Binder mutations at the surface of an Actinomadura GntR family regulator

The target is a GntR family transcriptional regulator from Actinomadura, or possibly one domain of it.

Target sequence: MLITIDETLNIPLADQIAAAVRGAVIRGDFAPGDRLPPAREVATALGVNLHTVLRGYQQLREEGLVDMRRGRATTIAASADAAGLAITEHIRSLVDLARRSGLDEHDLHTAISRAFGTT

Starting minibinder sequence: GVKVSNHPPDWGARIRYALPDPDAKGKVIAVGALRNPEEGKYALVLVEEGEEPVYIEFDDEEEFLRVEREKSREVERRAAQ

Modelled complex:
Amino acid sequence: MLITIDETLNIPLADQIAAAVRGAVIRGDFAPGDRLPPAREVATALGVNLHTVLRGYQQLREEGLVDMRRGRATTIAASADAAGLAITEHIRSLVDLARRSGLDEHDLHTAISRAFGTT
Amino acid sequence: GVKVSNHPPDWGARIRYALPDPDAKGKVIAVGALRNPEEGKYALVLVEEGEEPVYIEFDDEEEFLRVEREKSREVERRAAQ
């Protein structure tokens, strides 16, 4: 798994690490039960604090995407749903765009209804 | 030029990436890269089991990419064993 972070972005490094893992699951590069790389190796290779990588992994655990168990390698959770995760990420992007454009929830519901009405 | 050491570069990286070996089967267990293209500065980080990291600094992007590809393939090959 390739992990890339950009320190010029106004996004916390832990969030960028979590997003990289999330993206790998969405692309199908990882499946339930697959191991994530050890956080210490990632931290050394990226030149970042170990706690930053662990915080990114903990965020994924809280989202139900990974299993973190004491004394075990971190793995993709059995309940991980790549299609559901991808839909959730697209919705987040859509909501962000709508807010910048002055659209509200009602406007989005209307747009979604229209999309289901076309092929 | 190429410079090899066990200490981080004295310049600021803008983009960083890592290709870790999840099973840690070889001597080099992760390959990292530190980049500042605006200054023409590049470095590889070779993470070695039980040893200090090795830093390889470059001032030529093509040589950096060539060596990065070589080291990344080595890690990927060992991870597949």

All structures and changes in binding described here are computed predictions, and none is a measurement.

The first round mutates the binder from R to Y at position 14 and from R to W at position 16, both in its second strand. R14 pairs its backbone with the target's E7 and rests against T8. R16 pairs with the backbone of target I5, lies against I5 and L46, forms a salt bridge with E7 and hydrogen-bonds to the backbone of L46. The variant is predicted to bind more weakly, and the starting sequence remains the working design. No reliable complex emerges. Losing the charge that meets E7 is a plausible cause, though either aromatic ring could be responsible.

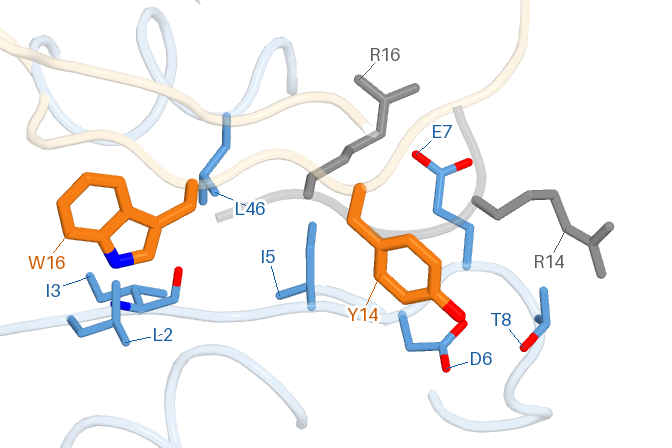
R to Y at 14 and R to W at 16, laid onto the earlier pose near target I5, E7, T8 and L46, with old side chains gray, new ones orange and target residues blue. Dashes in these pictures mark polar contacts in a single prediction; only those that persist from model to model count as bonds in the text.

Round two changes G to A at position 32, in the binder's third strand, and V to F at position 47, in its fourth. G32 only grazes the target's A45, while V47 sits against T44 and A45 of the same helix. Computed binding goes down, and the pair is dropped. The variant's placement is uncertain, but both mutations add bulk facing the helix, where room may be scarce.

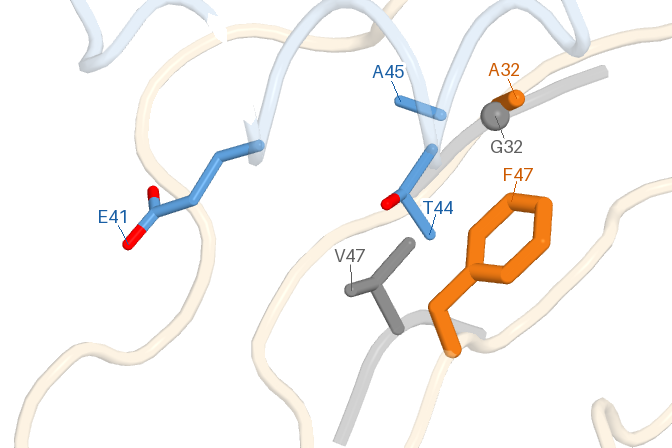
G to A at 32 and V to F at 47, beside target E41, T44 and A45.

Round three combines D to W at position 23, which has no lasting contact with the target, and V to L at position 47, again opposite target T44 and A45. The predicted effect is negative, with no dependable pose. Valine suits a strand and may fit this helix better than longer side chains do, although neither replacement of V47 is tested alone.

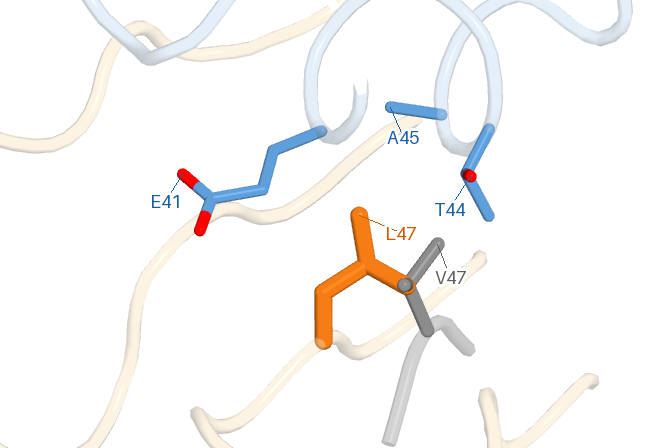
V to L at 47, with target E41, T44 and A45.

Round four makes a single mutation, R to K at position 14, where the arginine pairs with the backbone of target E7 and leans on T8. The variant is predicted to bind much more tightly and becomes the working design. K14 keeps the positive charge and the backbone hydrogen bond, while the T8 contact is absent from this model. These contacts do not account for so large a gain.

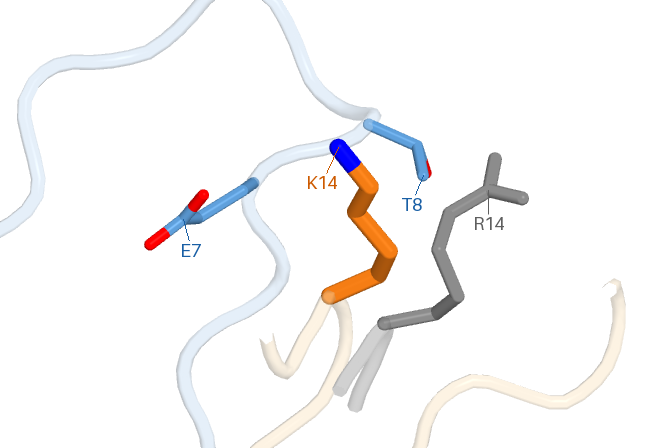
R to K at 14, next to target E7 and T8.

In round five, R to Q at position 16 accompanies V to L at position 31, in the third strand. R16 holds its backbone pairing with target I5 and its salt bridge with E7, and now also reaches V48 and the backbone of G47. V31 just brushes target A45. Computed binding falls sharply, so neither mutation is kept. The complex cannot be modelled with confidence. Glutamine is shorter than arginine and uncharged, so it probably cannot span the same partners, but the larger L31 may contribute too.

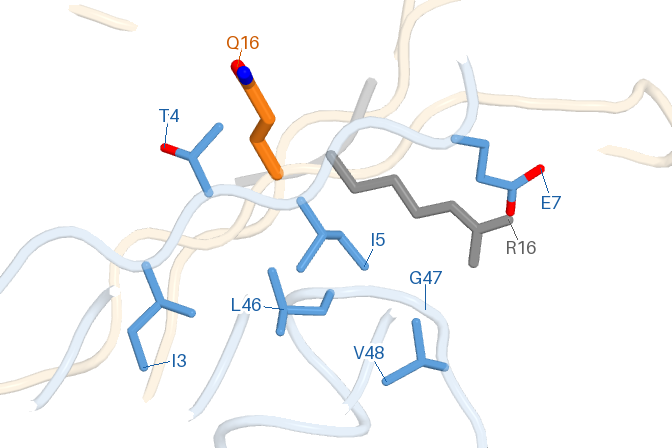
R to Q at 16, laid onto the earlier pose among target I5, E7, L46, G47 and V48.

Round six changes P to L at position 20 and D to K at position 21, further along the second strand. P20 lies against the target's P37 and V42, and D21 is marginally in contact with target E41. The predicted effect is positive, and both mutations enter the working design. L20 retains the proline's contacts, adds target I3 and forms a backbone hydrogen bond with M1, which K21 only skims. Elsewhere, binder V28 settles against target P38 and E41, binder L34 meets target L46, and binder I29 leaves E41. Leucine has the backbone NH that proline lacks, which probably lets the strand pairing extend. Removing an acid near E41 may also help, and the two effects cannot be separated.

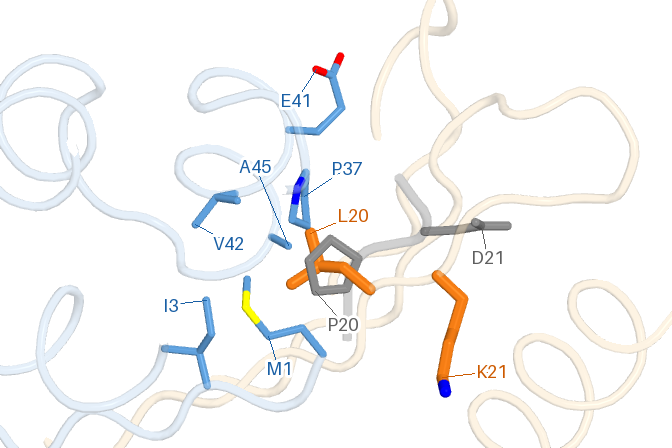
P to L at 20 and D to K at 21, with target M1, I3, P37, E41 and V42.

Round seven tries A to F at position 18 with L to S at position 20. A18 pairs with the backbone of target I3 and tucks its methyl group against A45 and L46, while L20 pairs with M1 and covers I3, P37 and V42. The variant is predicted to bind far more weakly and is set aside, without a credible pose. Phenylalanine may be too large for the alanine's space, and serine would leave a hydrophobic patch poorly covered.

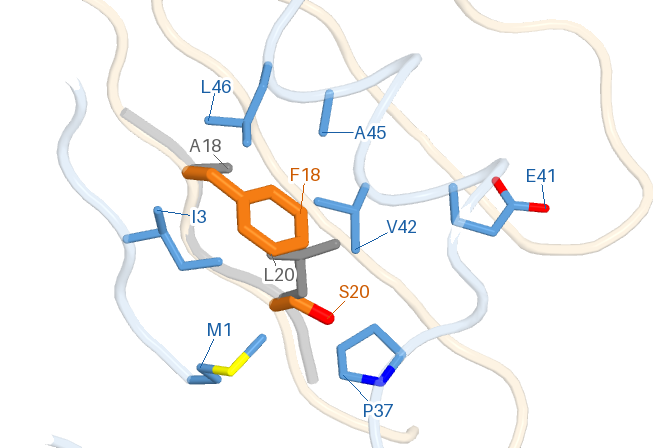
A to F at 18 and L to S at 20, facing target I3, P37, V42, A45 and L46.

Round eight introduces R to Y at position 16 and K to W at position 21. Besides pairing with target I5, R16 forms the E7 salt bridge, hydrogen-bonds to the backbones of L46 and G47, and lies against L46 and V48. K21 hardly reaches target M1. Computed binding drops steeply, and the working design is unchanged. Y16 keeps the strand pairing, contacts I5, E7, L46 and V48, and hydrogen-bonds to E7, while W21 remains peripheral. The salt bridge and the bonds to the L46 and G47 backbones are gone, which suggests that a neutral ring cannot replace arginine's polar interactions.

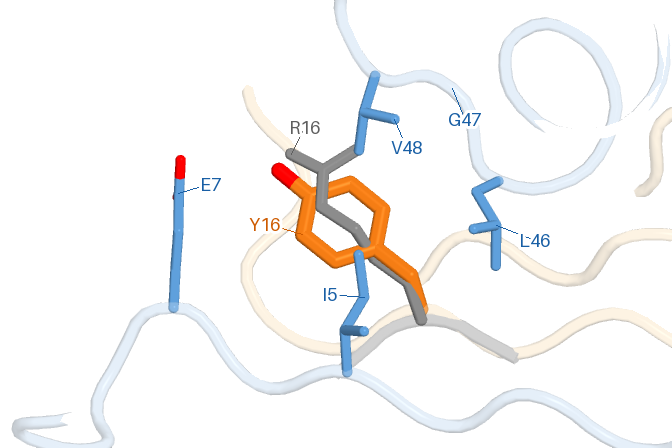
R to Y at 16, surrounded by target I5, E7, L46, G47 and V48.

Round nine pairs R to V at position 16, the residue linking target E7 to L46 and G47, with E to D at position 49. E49, in a binder loop, rests against the like-charged E41 of the target. The predicted effect is negative, and both are discarded. V16 still pairs with I5 and contacts I5 and L46, and binder L20 gains target A45. D49 loses its packing on E41 but stays close enough to repel it. Valine offers neither charge nor side-chain hydrogen bonds, a likely part of the loss.

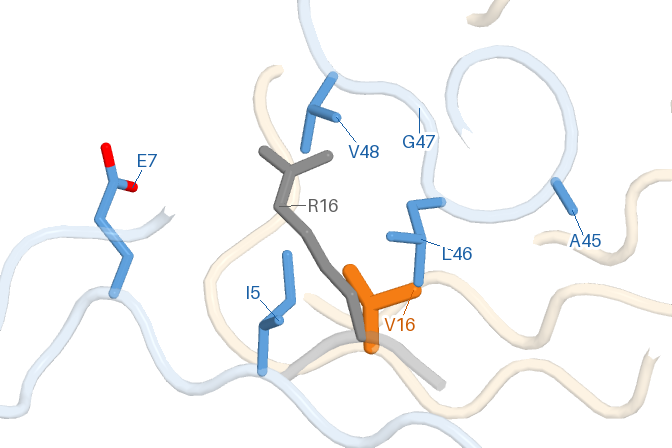
R to V at 16, near target I5, E7, L46 and G47.

Round ten changes A to R at position 13, in a loop, and K to R at position 21. The old residues make only glancing contact with target E7 and M1, respectively. This variant is predicted to bind more weakly and is not retained. R13 also grazes target G47 and R21 grazes L2, but neither forms a salt bridge, and binder R16 loses its packing against L46. The new arginines seem to add little, and one may disturb R16.

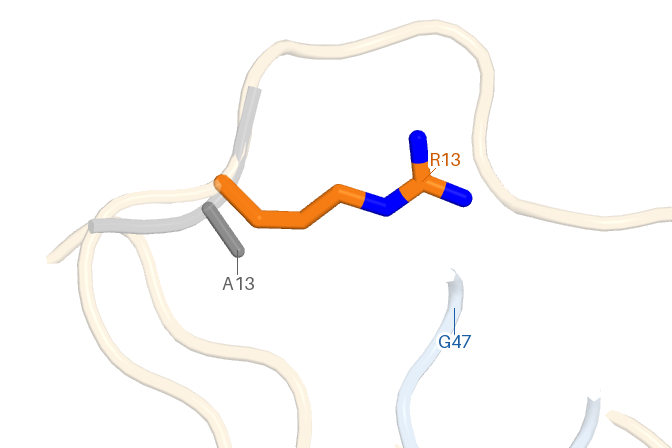
A to R at 13, with target G47.

Round eleven brings Y to E at position 17 and A to G at position 33, in the third strand. Y17 lies across L2 and T4 of the target's strand, and A33 is at the edge of contact with target A45. Computed binding goes up, and the working design takes both mutations. E17 keeps the contacts with L2 and T4 and adds a hydrogen bond to T4, while G33 still only brushes A45. A carboxylate is a good partner for a threonine hydroxyl, which may explain the gain, though extra room or flexibility at position 33 could share in it.

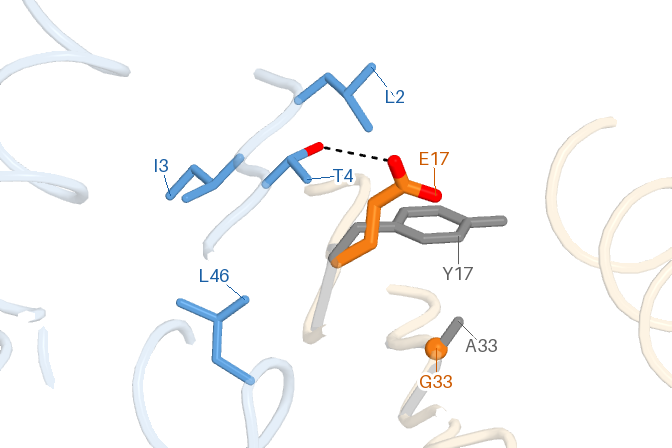
Y to E at 17 and A to G at 33, with target L2, I3, T4 and L46.

Round twelve changes only V to W at position 45, in the binder's fourth strand, where the valine presses against target T44 and A45. The predicted effect is strongly negative, so valine stays. No trustworthy pose is found. The indole is probably too bulky to fit between the binder's sheet and the target's helix.

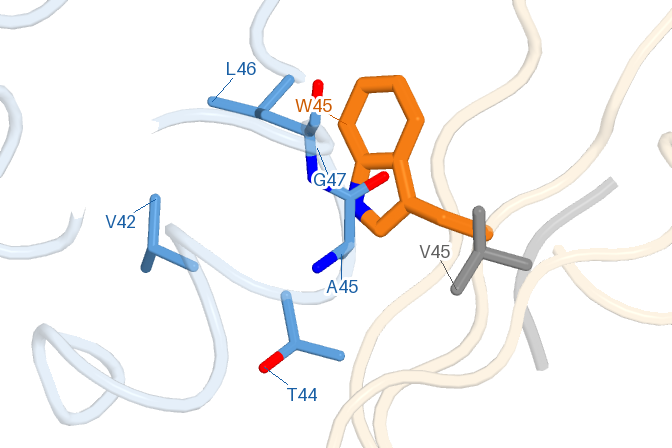
V to W at 45, laid onto the earlier pose by target T44, A45 and L46.

Round thirteen tests A to P at position 18, whose alanine pairs with target I3 and nestles against A45 and L46. The variant is predicted to bind much more weakly and is rejected. Its position on the target is unresolved. Proline cannot donate a backbone hydrogen bond and tends to distort strands, so it likely breaks the pairing near its middle.

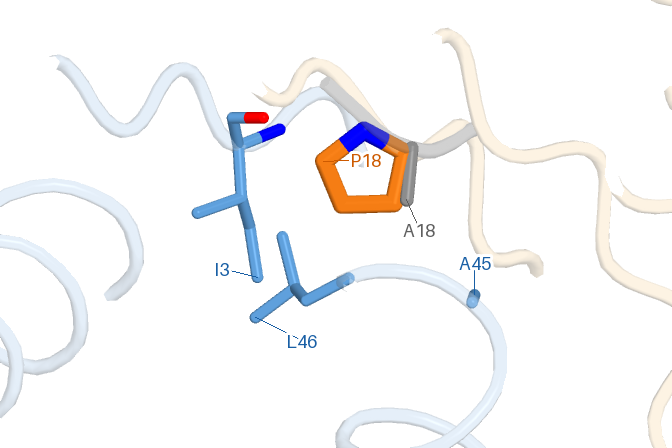
A to P at 18, opposite target I3, A45 and L46.

Round fourteen combines A to P at position 18, facing target I3, A45 and L46, with A to M at position 30, a third-strand residue that skims A45. Computed binding again plunges, and both alanines remain. There is no convincing complex. Since the proline alone gives a large predicted loss, little can be learned about the methionine.

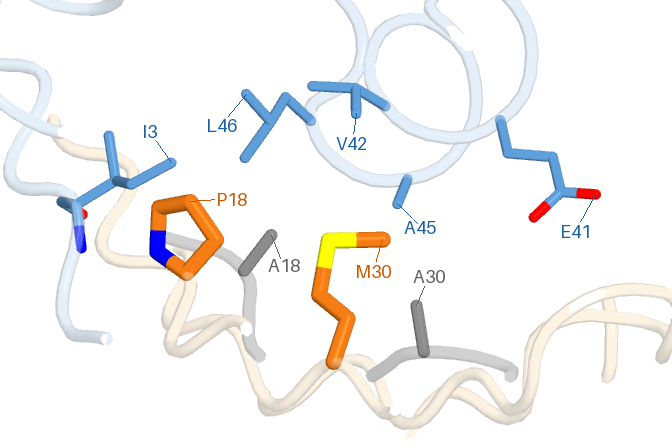
A to P at 18 and A to M at 30, with target I3, V42, A45 and L46.

Round fifteen changes L to F at position 34, where the third strand meets target L46. The predicted effect is negative, and leucine is retained. F34 spreads over target A45, L46 and G47, but binder R16 loses its contact with V48. Target R35 also loses a hydrogen bond from the backbone of binder G26 and a salt bridge with binder E49. The ring may shift the binder enough to cost more at a distance than it gains locally.

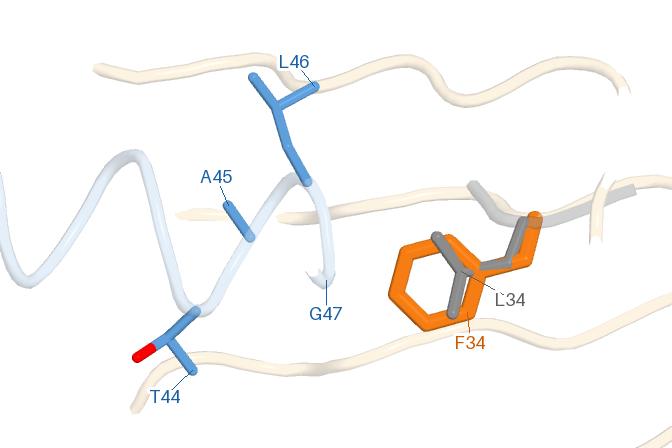
L to F at 34, against target A45, L46 and G47.

Round sixteen changes I to Y at position 15, a second-strand residue resting on target D6. Computed binding is essentially unchanged, and the working design keeps isoleucine. Y15 reaches T8 as well as D6, while binder E17 loses its hydrogen bond to target T4. The two changes may roughly cancel.

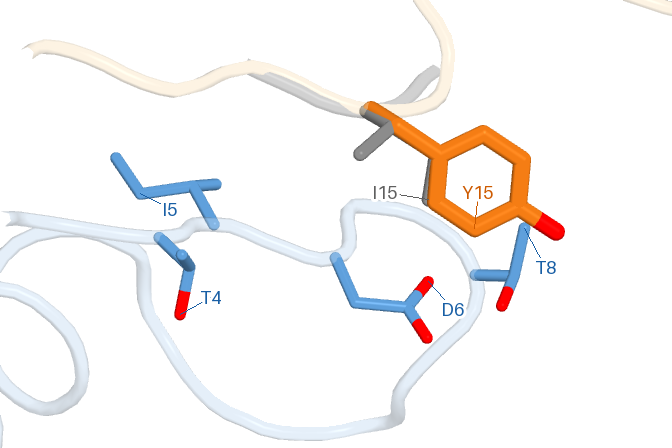
I to Y at 15, alongside target T4, D6 and T8.

Round seventeen joins A to N at position 18 with L to Y at position 34. Both old side chains touch target L46, and A18 also meets A45 and pairs with I3. The variant is predicted to bind far more weakly and is not carried forward. Its pose is unreliable. Asparagine would put a larger, polar group in a tight nonpolar site, and tyrosine may share the drawback of phenylalanine at position 34.

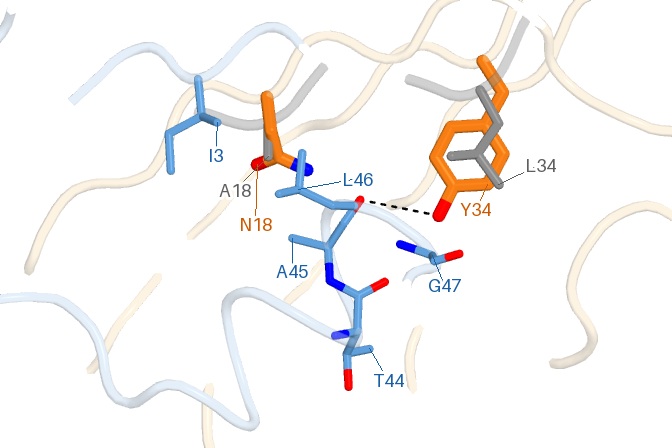
A to N at 18 and L to Y at 34, near target I3, A45 and L46.

Round eighteen makes R to N at position 16 and A to W at position 18. These residues pair with target I5 and I3 and both touch L46, with the arginine also engaging E7, G47 and V48. Computed binding goes down a long way, and the pair is dropped. No dependable arrangement is obtained. Asparagine lacks arginine's reach and charge, and tryptophan probably overfills the space by target A45, so either could be the cause.

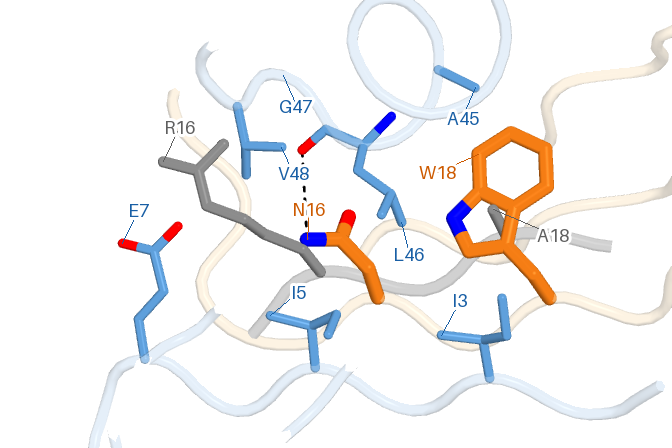
R to N at 16 and A to W at 18, among target I3, I5, E7, A45 and L46.

The best design overall is the one from round eleven. It carries R to K at position 14, Y to E at 17, P to L at 20, D to K at 21 and A to G at 33. It is predicted to bind much more tightly than the starting design, with a confidently modelled interface.

Final sequence: GVKVSNHPPDWGAKIREALLKPDAKGKVIAVGGLRNPEEGKYALVLVEEGEEPVYIEFDDEEEFLRVEREKSREVERRAAQ

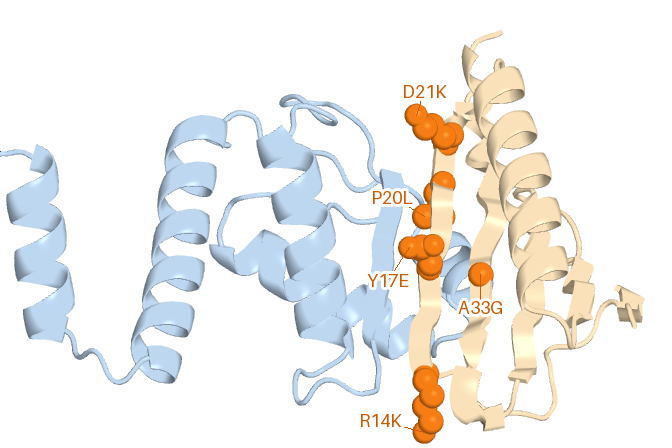
The whole final complex, with the target pale blue, the binder pale orange and the side chains that differ from the start as orange spheres.

Against this target, the predictions favor a strand running along its N-terminal segment, with binder positions 14, 16, 18 and 20 pairing with the backbones of target E7, I5, I3 and M1. Lysine is favored over arginine at 14, for reasons the contacts leave open. Position 16 appears to need arginine, long and charged enough to reach both E7 and the backbones of L46 and G47, although every replacement comes with a second mutation. Position 18 suits a small nonpolar residue with a free backbone NH. Leucine at 20, covering target I3, P37 and V42, and glutamate at 17, bonding to target T4, each belong to a favorable pair of mutations, while position 15 tolerates isoleucine or tyrosine.

Over the target's helix and the loop before it, the favored design presents modest aliphatic side chains: binder V28 against P37, P38 and E41, binder V45 and V47 against T44 and A45, and binder L34 against L46. Binder G26 and E49 hold target R35 at the edge. The predictions argue against proline within the paired strand, loss of the charge at position 16, and aromatic bulk facing the helix, even where a larger side chain touches more of the target.